# Mutating a minibinder against the toxin RelE

The target was RelE, the toxin of a toxin-antitoxin addiction module from Bacillota. Its binding site combined an exposed beta strand with a neighbouring helical surface.

Target sequence: MAYKVFYDSRAVDDLAKIDNSSKRIILKTISRVAENPLSRAEGGYGWPLGNKSGRDLTNLLKIKMRGLGYRVVYQLKRTEESMEIIVIGVRADEEVYRLAYERILNNK

Starting minibinder, 76 residues: ELKLKDLKAIAAPSEVEGKAEYLVFFLYKDKDGRIRGPEPATLTFPKKPKSMSEEEFKKIVDKAVEELAKEFVKEQ

In silico complex, binder last:
Amino acid sequence: MAYKVFYDSRAVDDLAKIDNSSKRIILKTISRVAENPLSRAEGGYGWPLGNKSGRDLTNLLKIKMRGLGYRVVYQLKRTEESMEIIVIGVRADEEVYRLAYERILNNK
Amino acid sequence: ELKLKDLKAIAAPSEVEGKAEYLVFFLYKDKDGRIRGPEPATLTFPKKPKSMSEEEFKKIVDKAVEELAKEFVKEQ
């Protein structure tokens, strides 16, 4: 059963900056991950972030997209069976993780 | 109630032999103000005629995406 997908408004802004070819691939991948967004250890597609550079990202997972270099970070909400897309970024791992952390702290 | 202003459509070409096929993804704001999606849909066109400019063809595609978005709003 697919999880519902929600977007942080800033992640929608992230998408707006990306070329249409890449947008298509990113959105198709998000749809596929939503079919099983649990962690890899739980049989899902998600890669847990854990603690990164002194930032607590333990409730966040990422989607790896081979060949594109983009990262998608989402928060998994098990009781709601939903996932919230927090960051969609071109690969600079530290920057993507920093943005995810900041957005979680400032999420309304 | 979903309104057209609360809808974002992202259209991108897909590879289908002999045709121009576009995967359209809708992101929309639900009644609680949360942004959801993507909701995929497909538009298929005949191959662009050689006499037509790329700009002209894009306008046709953009119009079709707009009409599909209107249908999506009605269904919600």

Every statement about binding here came from a computed rating of a predicted structure, with nothing measured.

In the starting model, the binder's third strand paired with RelE through backbone hydrogen bonds, from Ile35 to target Tyr7 and from Gly37 to target Val5. Its first two strands lay against the target's helices. Each step was made from, and compared with, the best design so far, called the baseline. Mutated residues always belong to the binder.

## 1. Ile35 to Leu, Gly37 to Glu

The modelled interaction got weaker with Ile35 to Leu and Gly37 to Glu. Both original residues had formed the strand pairing, and the variant could not be placed reliably on RelE. A charged glutamate may have fitted poorly where glycine had approached target Val5 and Tyr7, though neither mutation was tested alone.

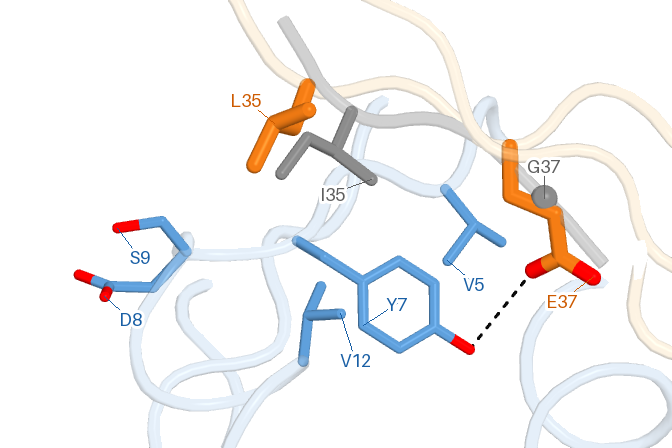
Ile35 to Leu and Gly37 to Glu near target Val5, Tyr7 and Val12, with old side chains gray, new ones orange and target residues blue. Only one of the repeated predictions is pictured each time, with dashes for its possible hydrogen bonds; some don't hold up in repeat predictions, and the text doesn't count them.

## 2. Ala12 to Leu, Arg34 to Val

Ala12 to Leu with Arg34 to Val was predicted to be damaging. Ala12, on the first strand, had touched target Arg24, while third-strand Arg34 had rested on target Phe6 and formed a salt bridge with target Glu80. Valine cannot make that bridge, but without a dependable pose the cause remained open.

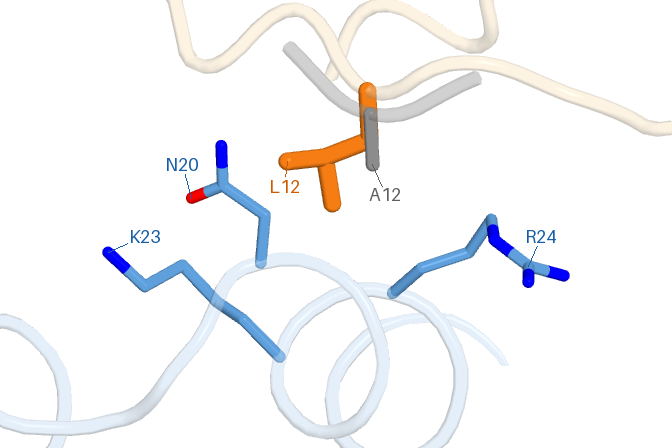
Ala12 to Leu beside target Asn20, Lys23 and Arg24.

## 3. Asp30 to Ile, Arg34 to Ile, Arg36 to Trp

Predicted affinity decreased after Asp30 to Ile, Arg34 to Ile and Arg36 to Trp. Both arginines had lain against target Phe6, which Asp30 only grazed. No trustworthy pose emerged. Hydrophobic replacements may have suited this patch poorly, since it also held the target's charged Lys4, Lys77 and Glu80.

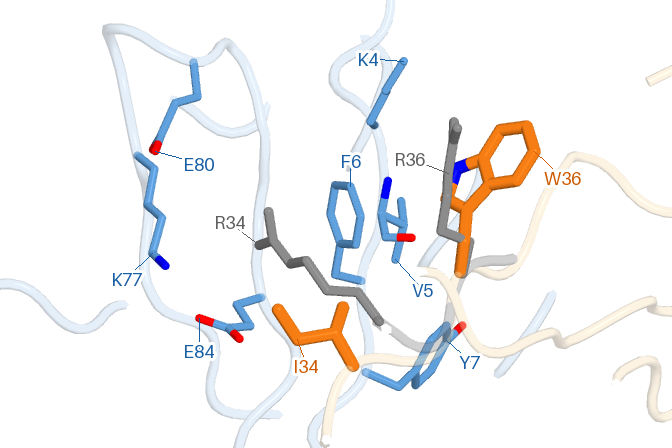
Arg36 to Trp and Arg34 to Ile with target Lys4, Phe6, Lys77, Glu80 and Glu84.

## 4. Leu27 to Asp

On its own, Leu27 to Asp was expected to reduce affinity. This second-strand leucine had packed against target Tyr7. The variant's placement was uncertain, but a short carboxylate is costly to remove from water and was probably a poor partner for the aromatic ring.

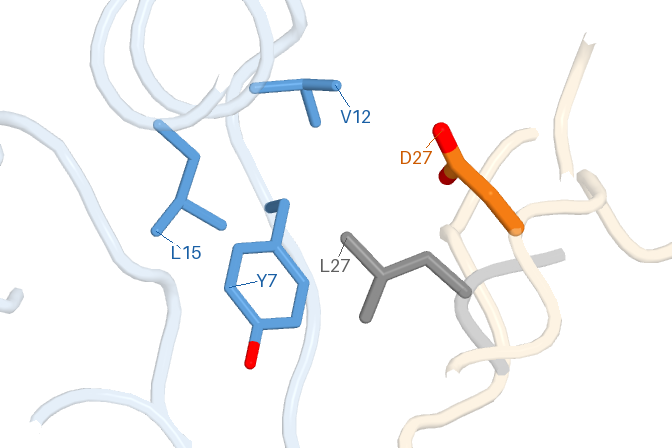
Leu27 to Asp, overlaid on the baseline pose, with target Tyr7, Val12 and Leu15.

## 5. Phe25 to His, Arg36 to Asp

Combining Phe25 to His with Arg36 to Asp was inferior by the score. Phe25 had reached from the second strand to target Arg24, Leu27 and Lys28, and Arg36 had covered target Lys4 and Phe6. Both replacements offered less nonpolar surface, a plausible cost, although the model gave no reliable new contacts.

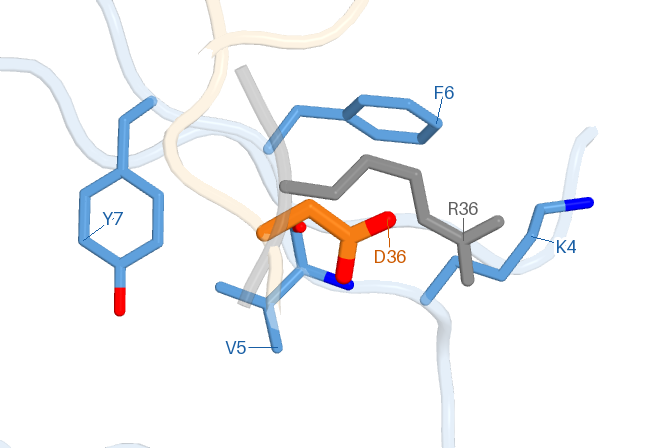
Arg36 to Asp, overlaid on the baseline pose, beside target Lys4 and Phe6.

## 6. Leu27 to Trp, Arg34 to Ile, Arg36 to Ile

Leu27 to Trp, Arg34 to Ile and Arg36 to Ile together weakened the modelled interaction. Again the binder found no convincing placement. Tryptophan might have crowded target Tyr7, and isoleucine could not keep the salt bridge to target Glu80, but these effects could not be separated.

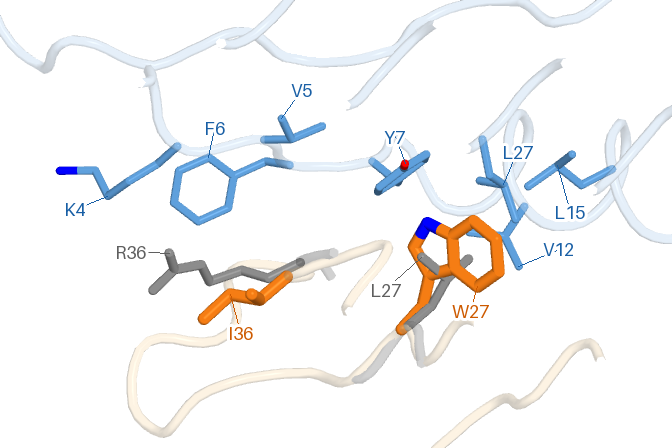
Leu27 to Trp and Arg36 to Ile, overlaid on the baseline pose, with target Lys4, Phe6, Tyr7 and Val12.

## 7. Arg36 to Lys

Arg36 to Lys was predicted to be tolerated, with little change. Lysine kept the packing against target Phe6 and gave up that against target Lys4. A long, positively charged side chain apparently sufficed, though the baseline retained arginine.

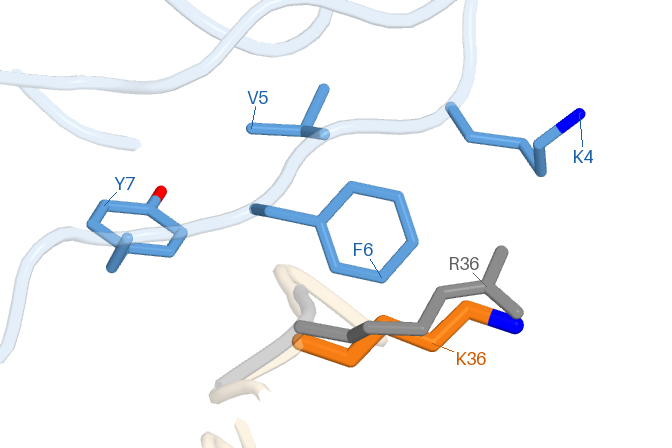
Arg36 to Lys next to target Lys4 and Phe6.

## 8. Ile35 to Asn

Predicted affinity held about level with Ile35 to Asn. Asparagine preserved the strand pairing, added a hydrogen bond to the backbone of target Tyr7, and still touched target Tyr7 and Val12. Contact with target Ser9 disappeared, as did Gly37's hydrogen bond to target Tyr7. Gains and losses may have cancelled, and the mutation was not kept.

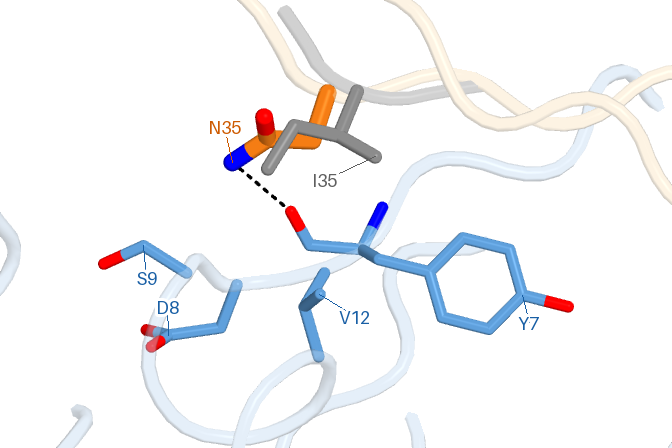
Ile35 to Asn with target Tyr7, Ser9 and Val12.

## 9. Ala12 to Val, Gly37 to Ala

The modelled interaction got much stronger with Ala12 to Val and Gly37 to Ala. Where alanine had touched only target Arg24, valine also reached target Asn20 and Lys23. Ala37 kept the backbone bond to target Val5 and packed against target Tyr7 in place of glycine's hydrogen bond.

Nearby, binder Phe25 exchanged target Lys28 for Tyr7, and binder Leu27 moved from target Tyr7 to Val12. Small nonpolar additions seemed to improve the fit, though neither could be credited alone. Both entered the baseline.

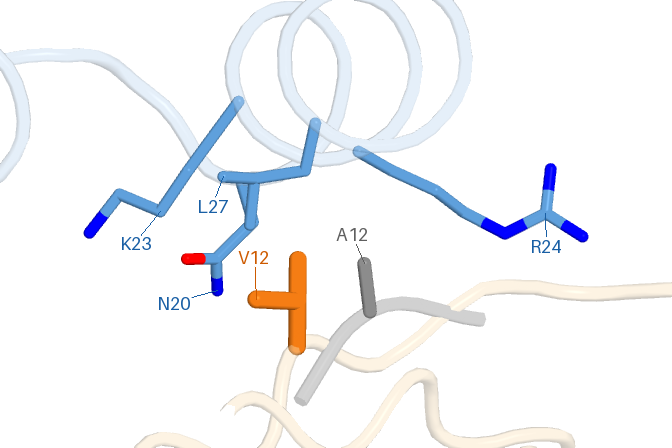
Ala12 to Val among target Asn20, Lys23, Arg24 and Leu27.

## 10. Phe25 to Leu

Phe25 to Leu was expected to enhance affinity greatly, and it was carried forward. Phenylalanine had contacted target Tyr7 and Leu27, whereas leucine touched only the latter. The contacts alone did not explain the gain. Perhaps the smaller side chain let the binder's sheet settle more comfortably against the helix.

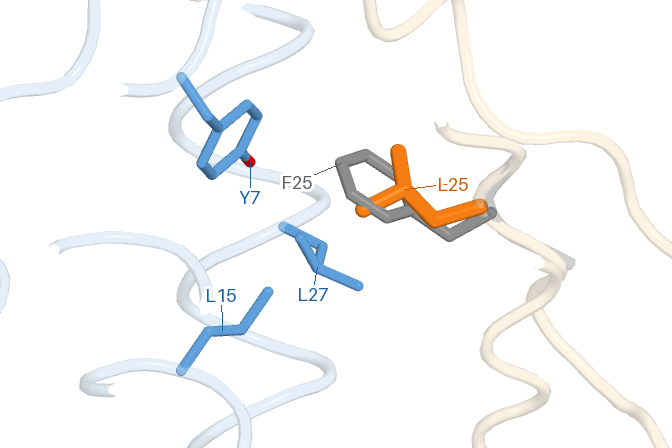
Phe25 to Leu with target Tyr7, Leu15 and Leu27.

## 11. Val65 to Ile

Val65 to Ile was about equal to the baseline by the score and was not adopted. This position lay in the binder's helix, where neither side chain made a lasting contact with RelE.

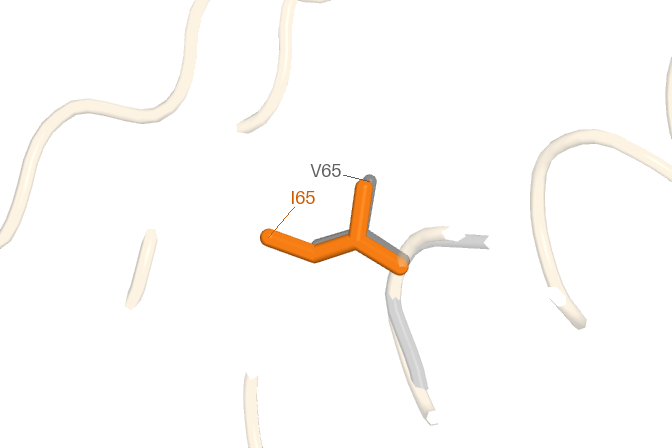
Val65 to Ile, with no target residue close enough to draw.

## 12. Ala37 to Met

Predicted affinity decreased sharply with Ala37 to Met. Methionine reached target Tyr7, Val12, Leu15 and Leu27, but the backbone hydrogen bond to target Val5 was lost. Binder Val12 also left target Lys23 and Arg24, and binder Pro13 left target Asn20. The long side chain probably gained its packing by prying apart the surrounding interface.

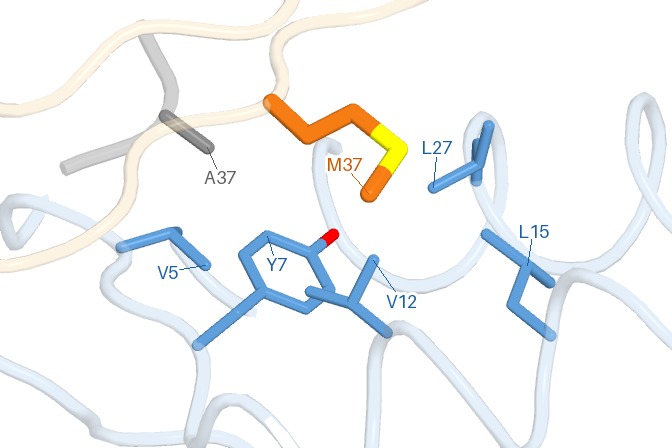
Ala37 to Met with target Val5, Tyr7, Val12, Leu15 and Leu27.

## 13. Lys8 to Gln, Glu21 to Ser, Arg36 to Gln

The set of Lys8 to Gln, Glu21 to Ser and Arg36 to Gln was predicted to be damaging. Position 8 still just brushed target Val12, and position 21 had no stable contact either way. Gln36 kept target Phe6 and lost target Lys4, but so had the tolerated lysine. Altered charge may therefore have mattered more than packing.

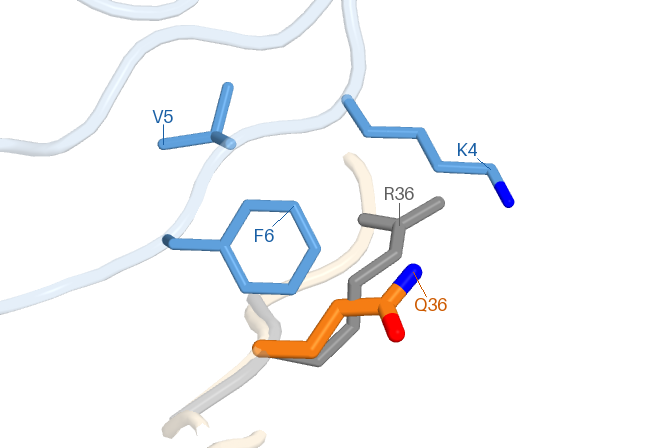
Arg36 to Gln beside target Lys4, Val5 and Phe6.

## 14. Thr44 to Ile

Thr44 to Ile left the modelled interaction essentially unchanged. Neither residue at this fourth-strand position engaged RelE consistently, so the added nonpolar surface presumably had nothing to cover. Threonine stayed in the baseline.

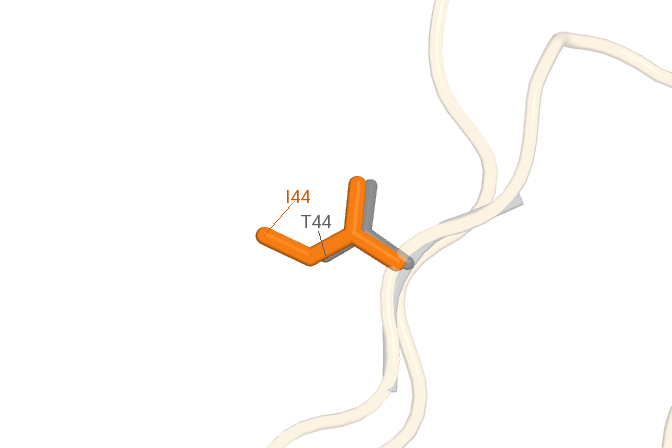
Thr44 to Ile, with no target residue within drawing range.

## 15. Val24 to Ile, Arg36 to Tyr, Ala37 to Ser

Val24 to Ile, Arg36 to Tyr and Ala37 to Ser were jointly expected to reduce affinity. The contacts offered no clear reason: position 24 stayed off the interface, Tyr36 still covered target Lys4 and Phe6, and Ser37 kept alanine's contacts with target Val5 and Tyr7. Losing a positive charge or placing a hydroxyl in a snug site might have contributed.

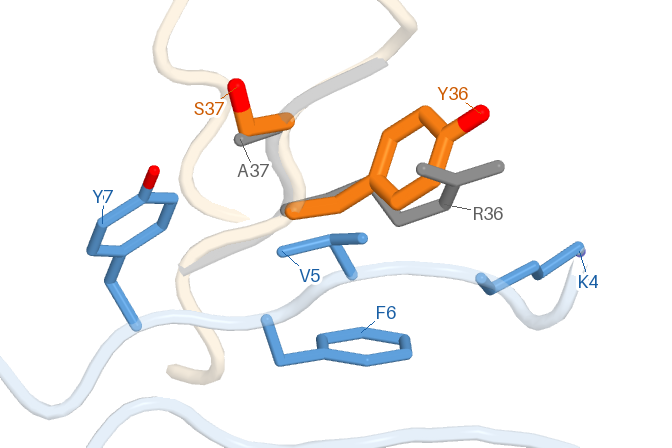
Arg36 to Tyr and Ala37 to Ser along target Lys4, Val5, Phe6 and Tyr7.

## 16. Leu23 to Phe, Arg34 to Val

Leu23 to Phe with Arg34 to Val was far inferior by the score. Second-strand Phe23 still met target Arg24 and Leu27, but Val34 lost target Phe6 and the Glu80 salt bridge, merely grazing target Asn107. The binder shifted, drawing its Val12 off target Asn20 and Arg24 and its Leu25 off target Leu27. Arg34 may have served as an anchor, although the bulkier Phe23 could also have driven the movement.

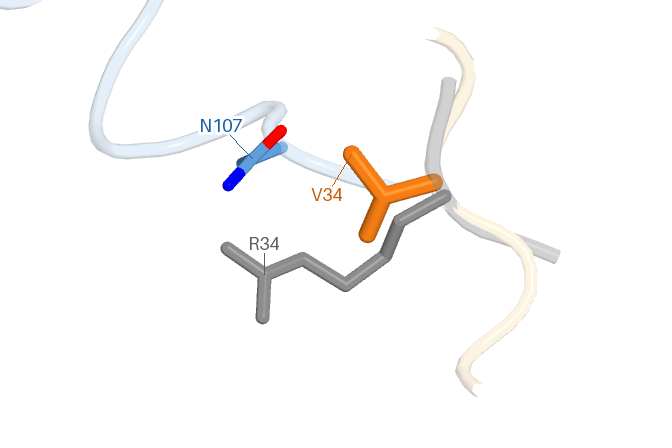
Arg34 to Val near target Asn107, with the old binder overlaid on the new pose.

## 17. Leu23 to Ile, Arg36 to Asp, Ser51 to Lys

With Leu23 to Ile, Arg36 to Asp and Ser51 to Lys, the modelled interaction got much weaker. Position 23 traded target Arg24 and Leu27 for Lys28, while loop position 51 stayed clear of RelE. Asp36 kept target Phe6 and formed a salt bridge with target Lys4. That bridge was evidently not enough, perhaps because the lost helix packing or the reversed charge cost more.

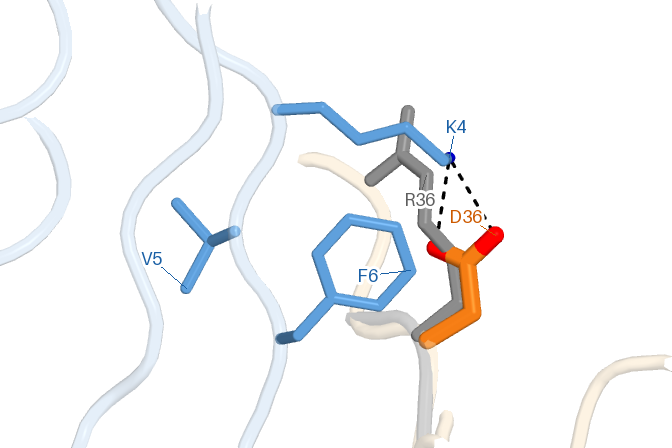
Arg36 to Asp with target Lys4, Val5 and Phe6.

## 18. Pro38 to Gly, Glu39 to Lys, Val65 to Ile

Predicted affinity increased with Pro38 to Gly, Glu39 to Lys and Val65 to Ile, and all three joined the baseline. None made a firm contact, with position 39 only skimming target Ser31 as before. Elsewhere, binder Leu25 gained target Tyr7, Ala37 packed against target Val5, and Pro40 met target Ser31, while binder Ser14 lost target Arg24.

Since Val65 to Ile had been neutral alone, the two loop mutations were the likelier cause. Replacing rigid proline with flexible glycine may have let neighbouring residues sit closer.

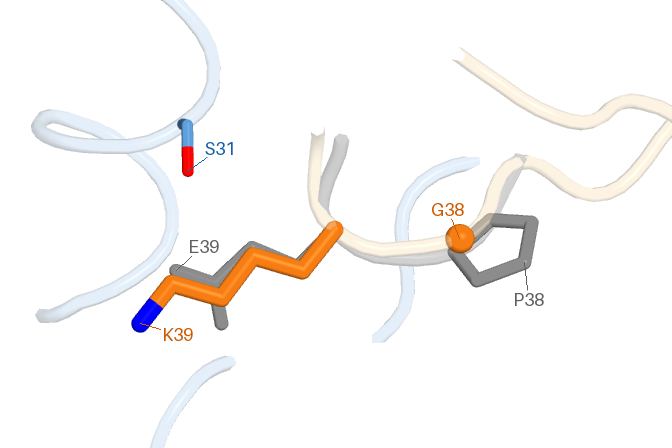
Glu39 to Lys and Pro38 to Gly near target Ser31.

## 19. Leu27 to Asn

Leu27 to Asn was predicted to be severely damaging. Leucine had packed against target Tyr7 and Val12, whereas asparagine held no persistent contact, and binder Ala37 lost its packing against target Val5. Together with the earlier aspartate, this suggested that the position needed a nonpolar side chain.

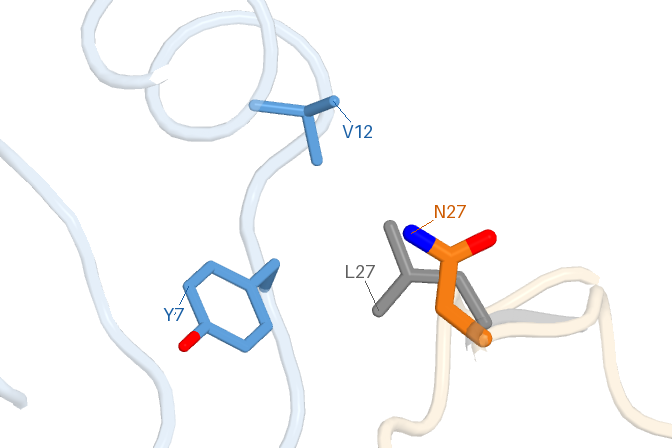
Leu27 to Asn beside target Tyr7 and Val12.

## What RelE wanted from a binder

The best design came from step 18 and was far superior to the start by the score. It carried Ala12 to Val, Phe25 to Leu, Gly37 to Ala, Pro38 to Gly, Glu39 to Lys and Val65 to Ile.

Final sequence: ELKLKDLKAIAVPSEVEGKAEYLVLFLYKDKDGRIRAGKPATLTFPKKPKSMSEEEFKKIVDKAIEELAKEFVKEQ

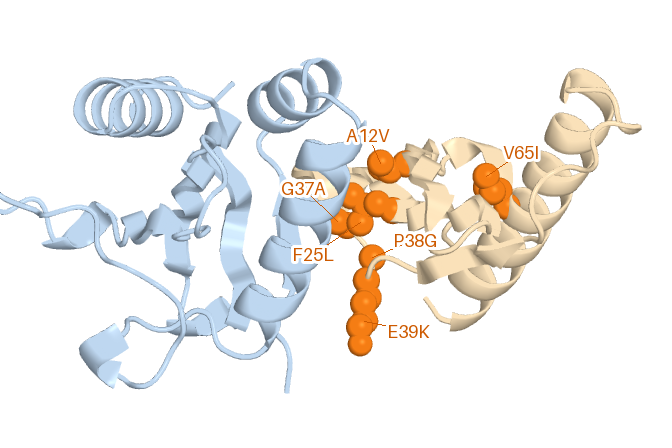
The final complex, with RelE pale blue, the binder pale orange and side chains that differ from the start as orange spheres.

The predictions favored backbone pairing from binder positions 35 and 37 to target Tyr7 and Val5. Position 35 accepted isoleucine or asparagine, while the best designs had a small alanine at 37, and glycine in the following loop may have helped.

Beside that pairing, they favored modest aliphatic side chains: valine at 12 against target Asn20, Lys23 and Arg24, and leucines at 23, 25 and 27 across target Tyr7, Val12 and Leu27. Charged residues completed the final model. Binder Arg34 bridged to target Glu80 and Glu84, and binder Glu21 to target Arg24. Arginine or lysine suited position 36, over target Phe6.

The clearest things to avoid were a short polar residue at binder position 27, a long side chain at 37, and phenylalanine in place of leucine at 25. Every variant that removed the positive charge at 34 or 36 also had lower predicted affinity, though always alongside other mutations. Extra contacts were a poor guide by themselves, and the predictions favored side chains that fitted while leaving the strand pairing intact.